The target is a PAS fold-containing protein from Promicromonosporaceae.

Target sequence: MPTGTTVSAEPSGLRSPRLVGSYRLDLASGLWTWSDAVYLLHGFEPHEVVPTTDLVLAHTHPEDRDDVRVALTAARAGGAFSSVHRVVTARRRELTVALVGSVRTGAETGPDEATGFFLDLTAAVAERARDRAAADIRAAATSRGVIEQAKGVLSVVYDVEIDGAFELMRTASNDHNVAVRELSRVIVDVAHRRDVDRRAALDLVLGGGRG

Starting binder, a 77-residue minibinder: SLSDEEVMEILDEGLESLDNGGSVAETMAKTEKAMVQIGFTKDDAKEVIDELRKFEDYEVRKNPLKALIEVLKKLLQ

Every structure and every verdict on binding below is computed from a modelled interface; nothing here has been measured.

The first mutant, F40A/L75A, trims two hydrophobic side chains of the binder to methyl groups. In the parent sequence, F40 lies in the loop between helices 2 and 3 and packs against L19, L119, L121 and A124 of the target. L75, near the end of helix 4, packs against the target's L121, and its backbone hydrogen-bonds to R128. The pair of replacements is predicted to impair binding severely, so the parent sequence stands. A40 has no steady contact with the target, and A75 only brushes R128. The likely reason is lost hydrophobic contact, though the mutant cannot say which position costs more.

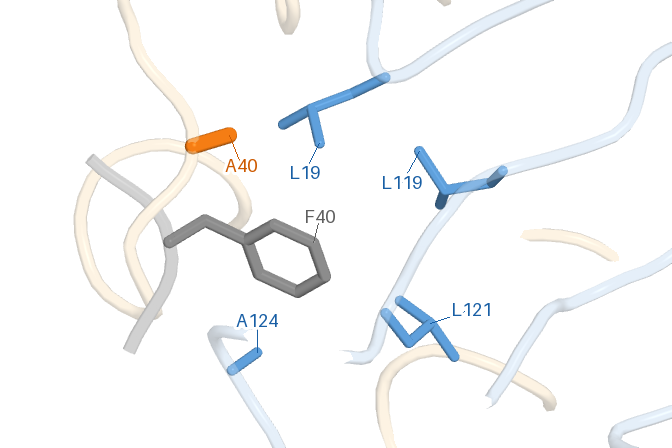
Close-up of F40A, with the old side chain in gray, the new one in orange and target residues L19, L119, L121 and A124 in blue. The close-ups each come from a single predicted structure, whose polar contacts are dashed; the description keeps to bonds found in a majority of the models.

D4E/V48L makes two conservative replacements. D4, in helix 1, forms a salt bridge with the target's R128; V48, in helix 3, packs against F117 and L119. Together the changes are predicted to be very harmful, and the parent sequence is kept. E4 preserves the salt bridge, while L48 retains its contact with L119 but not the one with F117. A longer side chain at 48 may fit less well there, but with both positions changed this remains a suspicion.

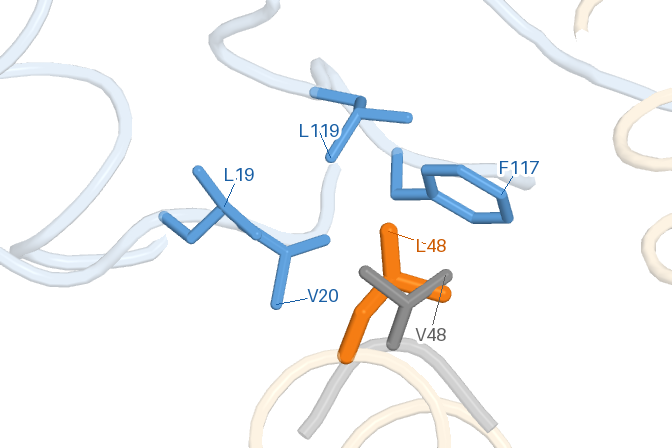
Close-up of V48L in the D4E/V48L mutant, with target residues L19, V20, F117 and L119.

The next mutant is I38W/D44M. In the parent sequence, I38 sits at the end of helix 2, where it packs against the target's R128 and its backbone hydrogen-bonds to the same residue. D44, at the start of helix 3, packs against L19. Binding is predicted to diminish greatly, and the parent sequence is unchanged. The whole binder shifts in the model: W38 now packs against L19 and L119, M44 against F117, and F40 loses its contacts with L19 and A124. Tryptophan's bulk may be what displaces the binder, though M44 could contribute too.

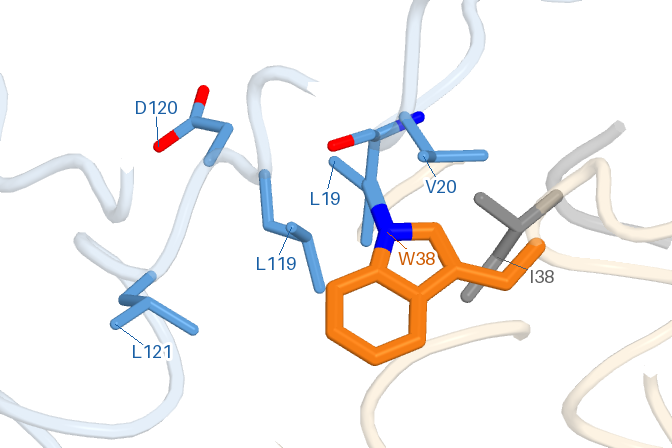
Close-up of I38W, the old binder laid onto the new pose, with target residues L19, V20, L119, D120 and L121.

D4Q/L75W removes a charge at one end of the binder and adds a large aromatic ring at the other. D4 contributes its salt bridge to R128 of the target, and L75 its packing on L121 and its backbone hydrogen bond to R128. The model expects this mutant to bind far less well than the parent sequence, which therefore remains in place. Q4, being neutral, cannot form the salt bridge and scarcely meets R128. W75 reaches T96, L121 and V125, yet this wider contact does not rescue the design. The lost charge pair is a plausible part of the cost, but the two effects cannot be separated here.

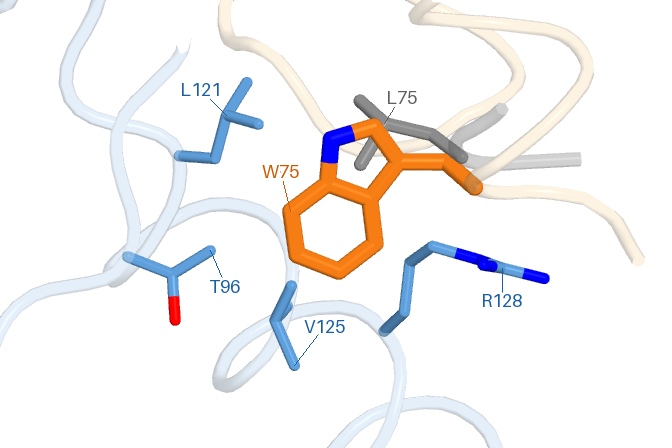
Close-up of L75W in the D4Q/L75W mutant, with target residues T96, L121, V125 and R128.

L75F tests an aromatic side chain at position 75 alone. The leucine it replaces packs against the target's L121, with its backbone hydrogen-bonded to R128. The replacement is predicted to impair binding, clearly though not drastically, and the parent sequence is retained. F75 packs against L121, A124, V125 and R128, so it touches more of the target than leucine does, but the backbone hydrogen bond is gone. The larger, flat ring perhaps suits this site less well than leucine; the number of contacts alone would suggest the opposite.

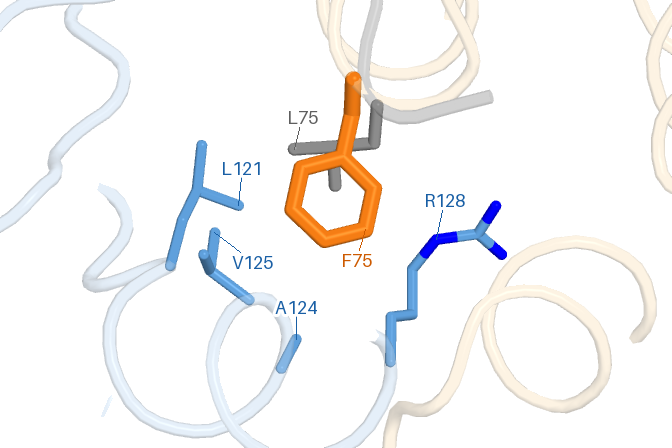
Close-up of L75F, with target residues L121, A124, V125 and R128.

In E47K/V60T, the first replacement reverses a charge in helix 3. E47 forms a salt bridge with the target's R18, its side chain hydrogen-bonds to the backbone of L19, and it packs against L19 and V20. V60, at the start of helix 4, has no steady contact with the target. The double mutant is predicted to improve binding and becomes the new parent sequence, carrying K47 and T60 forward. K47 keeps only the packing on L19, and T60 still touches nothing steadily. Elsewhere, P64 now packs against S102 and K74 against V84. The contacts do not explain the gain, since a salt bridge is lost, and neither replacement can claim it alone.

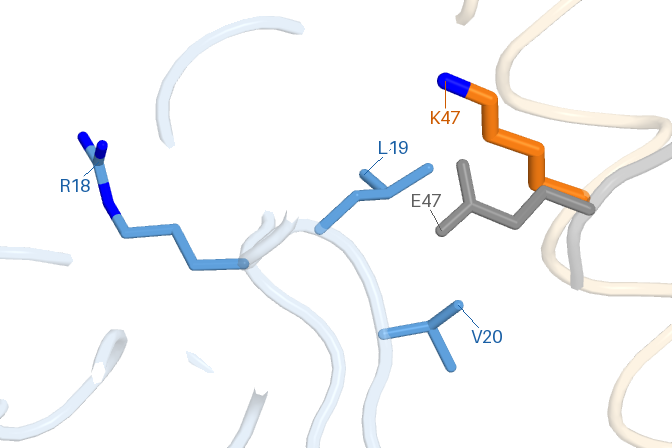
Close-up of E47K, with target residues R18, L19 and V20.

L52S/A67N introduces two polar side chains. L52, in helix 3, makes only light contact with the target's F117, and A67, in helix 4, lightly touches A80, F81, S82, V100 and G101. The mutant is predicted to bind less well than the parent sequence, which is kept. S52 still grazes F117, while the side chain of N67 hydrogen-bonds to the backbone of G101. E51 also gains a hydrogen bond to the backbone of S22, and K74 loses V84. Added hydrogen bonds evidently do not suffice in the model; exchanging a greasy leucine for serine beside F117 may be part of the cost.

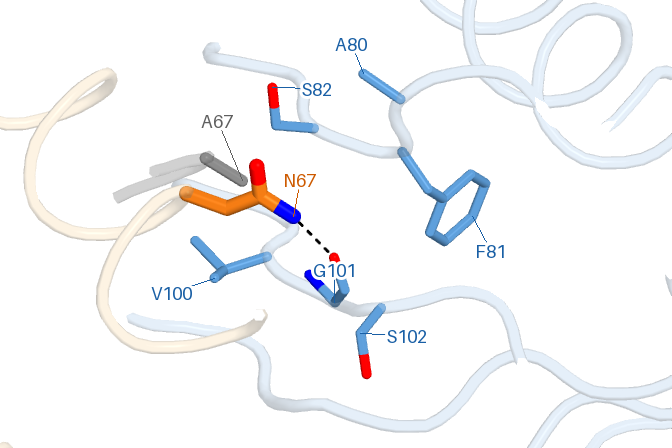
Close-up of A67N in the L52S/A67N mutant, with target residues A80, F81, S82, V100, G101 and S102.

V48M changes position 48 by itself. In the current parent sequence, V48 packs against L19, F117 and L119 of the target. Methionine here is predicted to be very harmful, and the parent sequence stays as it is. M48 holds on to F117 and L119 and picks up V20 in place of L19. Around it, D4 loses a salt bridge with R132, K47 its packing on L19, and P64 its packing on S102. Since the new side chain remains hydrophobic, its greater length is the likelier problem.

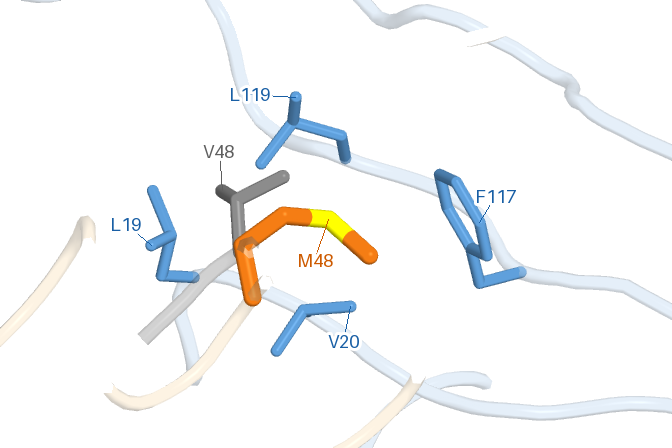
Close-up of V48M, with target residues L19, V20, F117 and L119.

V48L/E70Y returns to leucine at position 48, now alongside K47 and T60, and adds a replacement in helix 4. V48 packs against the target's L19, F117 and L119; E70 only grazes S82. Binding is again predicted to diminish sharply, leaving the parent sequence in place. L48 keeps F117 and L119 but loses L19, and Y70 touches S82 as lightly as the glutamate did. The backbone of I38 gains a hydrogen bond to R128, without evident benefit. Leucine's extra size may be the cause, though Y70 is not cleared.

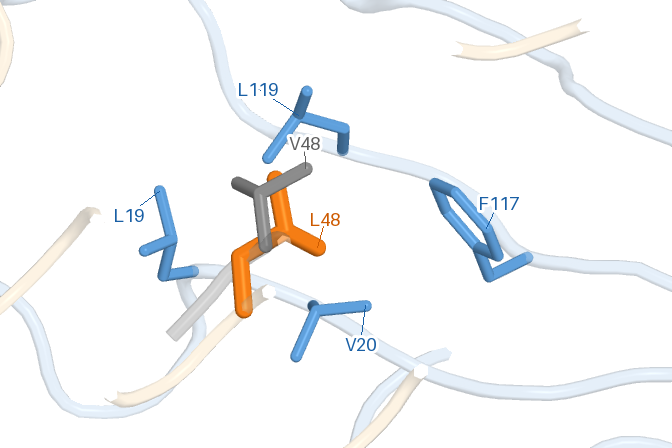
Close-up of V48L in the V48L/E70Y mutant, with target residues L19, V20, F117 and L119.

L75W now appears without any change at D4. As before, L75 packs against the target's L121, with its backbone hydrogen-bonded to R128. The replacement is predicted to impair binding severely, and the parent sequence is retained. W75 packs against L121, A124 and V125, and the backbone hydrogen bond disappears. Tryptophan at this position is thus expected to be costly on its own, probably because it is too bulky for a place that leucine fills well.

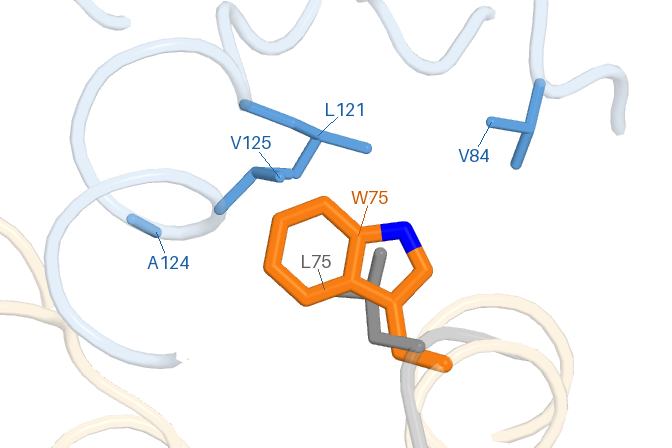
Close-up of L75W, with target residues V84, L121, A124 and V125.

I38V/A67E pairs a small trim with a new charge. I38 lightly touches A124 and R128 of the target, and A67 has its slight contacts with A80, F81, S82, V100 and G101. The mutant is predicted to be harmless, level with the parent sequence, which is kept. V38 touches the same two residues. E67 packs against A80, F81 and S82 and hydrogen-bonds to S82, but F40 loses L121, L68 loses F117 and K74 loses V84. These gains and losses may simply offset one another.

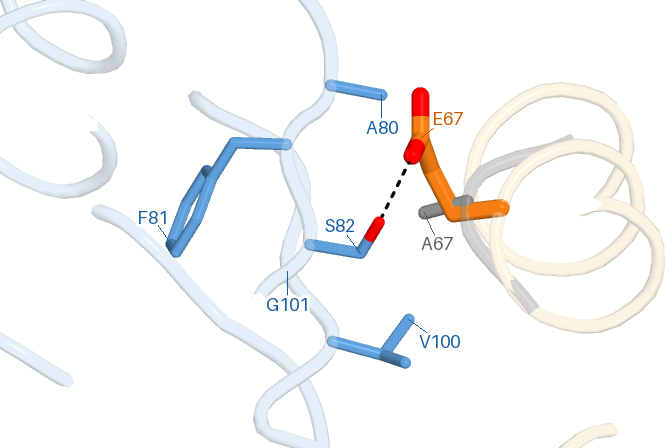
Close-up of A67E in the I38V/A67E mutant, with target residues A80, F81, S82, V100 and G101.

A67H places a larger polar ring where the alanine only skims A80, F81, S82, V100 and G101 of the target. This replacement is predicted to diminish binding, and the parent sequence does not change. H67 itself looks well placed: it packs against A80, F81 and S82, and hydrogen-bonds to S82 and to the backbone of A80. Meanwhile, F40 loses L119 and L121, and D4 loses its salt bridge with R132. The local contacts do not account for the result; the weakened hydrophobic packing of F40 may.

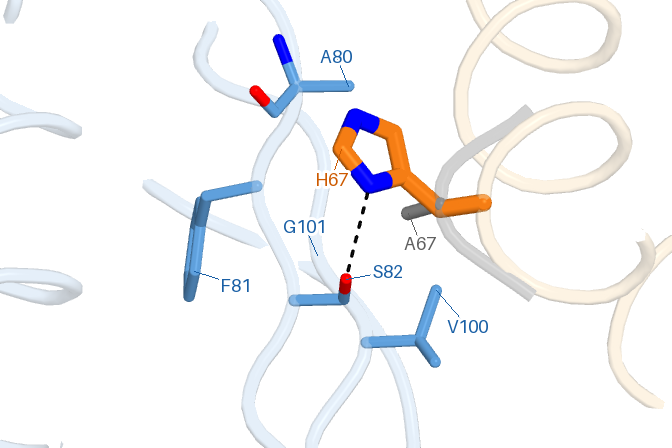
Close-up of A67H, with target residues A80, F81, S82, V100 and G101.

V48F brings an aromatic ring to position 48, where valine packs against the target's L19, F117 and L119. The mutant is expected to bind much more weakly than the parent sequence, which remains in use. F48 packs against V20, F117 and L119, and the same distant contacts vanish as with methionine: D4 with R132, K47 with L19, and P64 with S102. Phenylalanine is hydrophobic enough for this surface, so its size again seems the likelier fault.

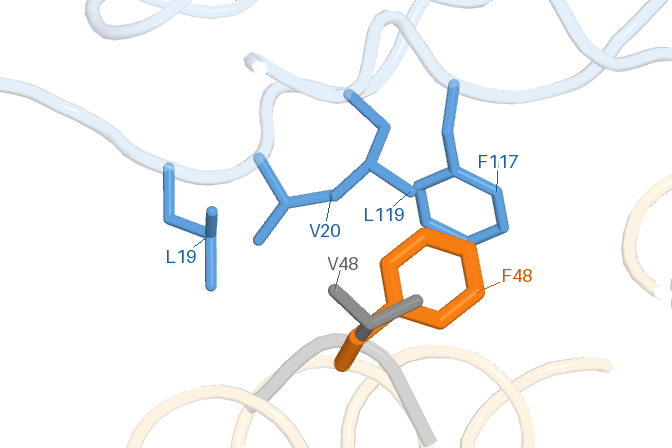
Close-up of V48F, with target residues L19, V20, F117 and L119.

E70D/L76T alters two residues of helix 4 that have little to do with the target: E70 grazes S82, and L76 grazes R128. Binding is predicted to be essentially unchanged, and the parent sequence is kept. D70 touches S82 as lightly as before, and the backbone of T76 hydrogen-bonds to R128. F40 loses L121 and K74 loses V84. Residues with such slight contacts probably have little influence on binding.

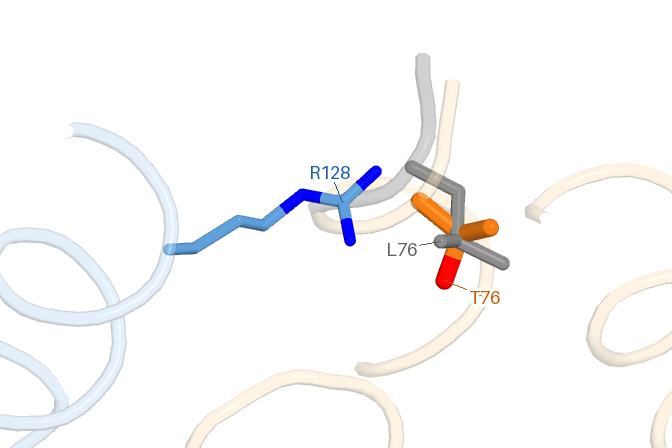
Close-up of L76T in the E70D/L76T mutant, with target residue R128.

K47V replaces the lysine carried in the parent sequence, which packs against the target's L19, with a shorter, uncharged side chain. The change is predicted to be neutral, so lysine stays. V47 also packs against L19, while K74 loses V84. Because valine does about as well, the positive charge of K47 is probably not essential here.

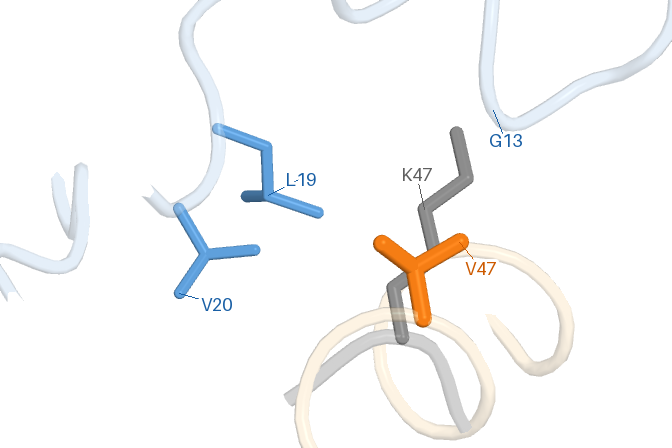
Close-up of K47V, with target residues G13, L19 and V20.

V48Y/N63I changes a residue in helix 3 and another in helix 4. V48 packs against L19, F117 and L119 of the target, and N63 against A80. Together the replacements are predicted to be very harmful, and the parent sequence is retained. Y48 packs against L19, V20 and L119 and hydrogen-bonds to the backbone of D120, but loses F117. I63 moves to S102, P64 loses that same residue, and F40 loses L119. Tyrosine's bulk is a reasonable suspect, although I63 may share the blame.

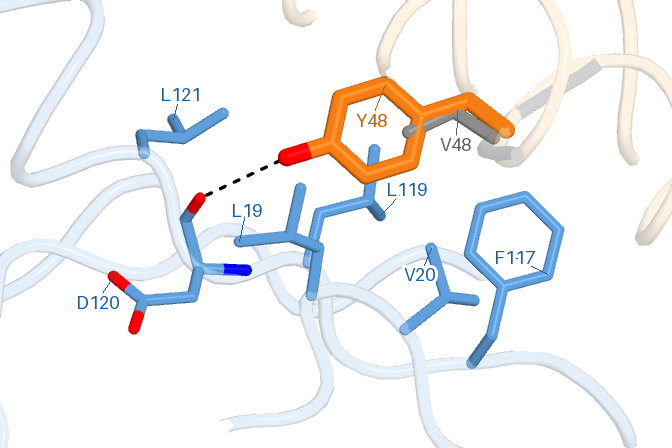
Close-up of V48Y in the V48Y/N63I mutant, with target residues L19, V20, F117, L119, D120 and L121.

P64I replaces a proline in helix 4 that packs against the target's S102. This single replacement is predicted to boost binding, and I64 enters the parent sequence. The isoleucine packs against G101, G116 and F117, and the side chain of neighbouring N63 gains a hydrogen bond to S102; K74 loses V84. A larger hydrophobic side chain facing F117 is the probable source of the improvement.

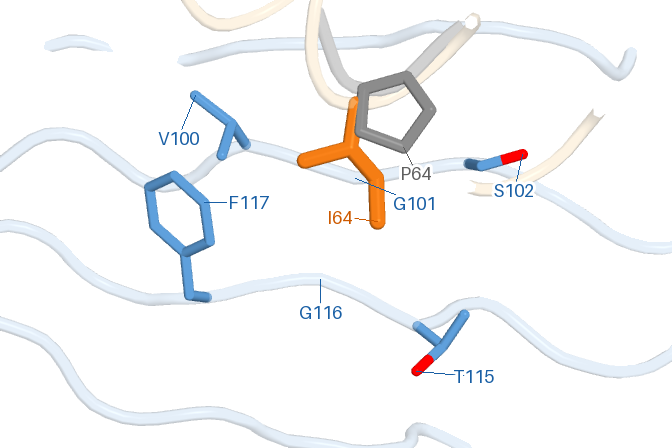
Close-up of P64I, with target residues V100, G101, S102, T115, G116 and F117.

The best design overall is therefore the starting binder with E47K, V60T and P64I, and it is predicted to bind far better than the start.

Best design: SLSDEEVMEILDEGLESLDNGGSVAETMAKTEKAMVQIGFTKDDAKKVIDELRKFEDYETRKNILKALIEVLKKLLQ

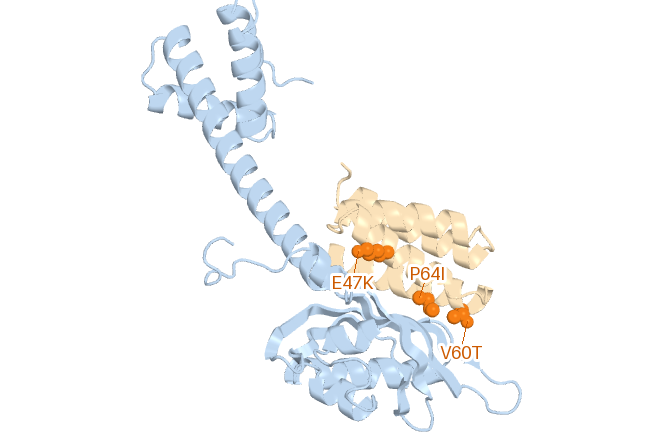
The whole complex, with the target in pale blue, the binder in pale orange and the side chains that differ from the starting binder as orange spheres.

For this target, the predictions favor a binder with a compact hydrophobic core. Position 48 carries much of the interface and calls for valine: methionine and phenylalanine are each predicted to be very harmful alone, and leucine and tyrosine fare as badly in company. Position 75 calls for leucine, since phenylalanine and tryptophan both cost binding, and alanine does so alongside F40A. F40 is probably worth keeping for its packing on L119, L121 and A124, though it was never tested alone. At position 64, isoleucine is favored over proline, with its contact to F117.

Around this core, an acid at position 4 can pair with R128, but its value is not isolated. Position 38 appears to tolerate valine, while tryptophan there, together with D44M, accompanies a shifted pose. Position 47 accepts lysine or valine about equally, and the benefit first seen with lysine may owe something to T60. At position 67, alanine is a sound choice: histidine is predicted to be harmful despite its new hydrogen bonds, asparagine does poorly beside L52S, and glutamate is neutral beside I38V. What the predictions advise against is enlarging V48 or L75 to gain contacts, or counting on an extra hydrogen bond to make up for disturbed hydrophobic packing.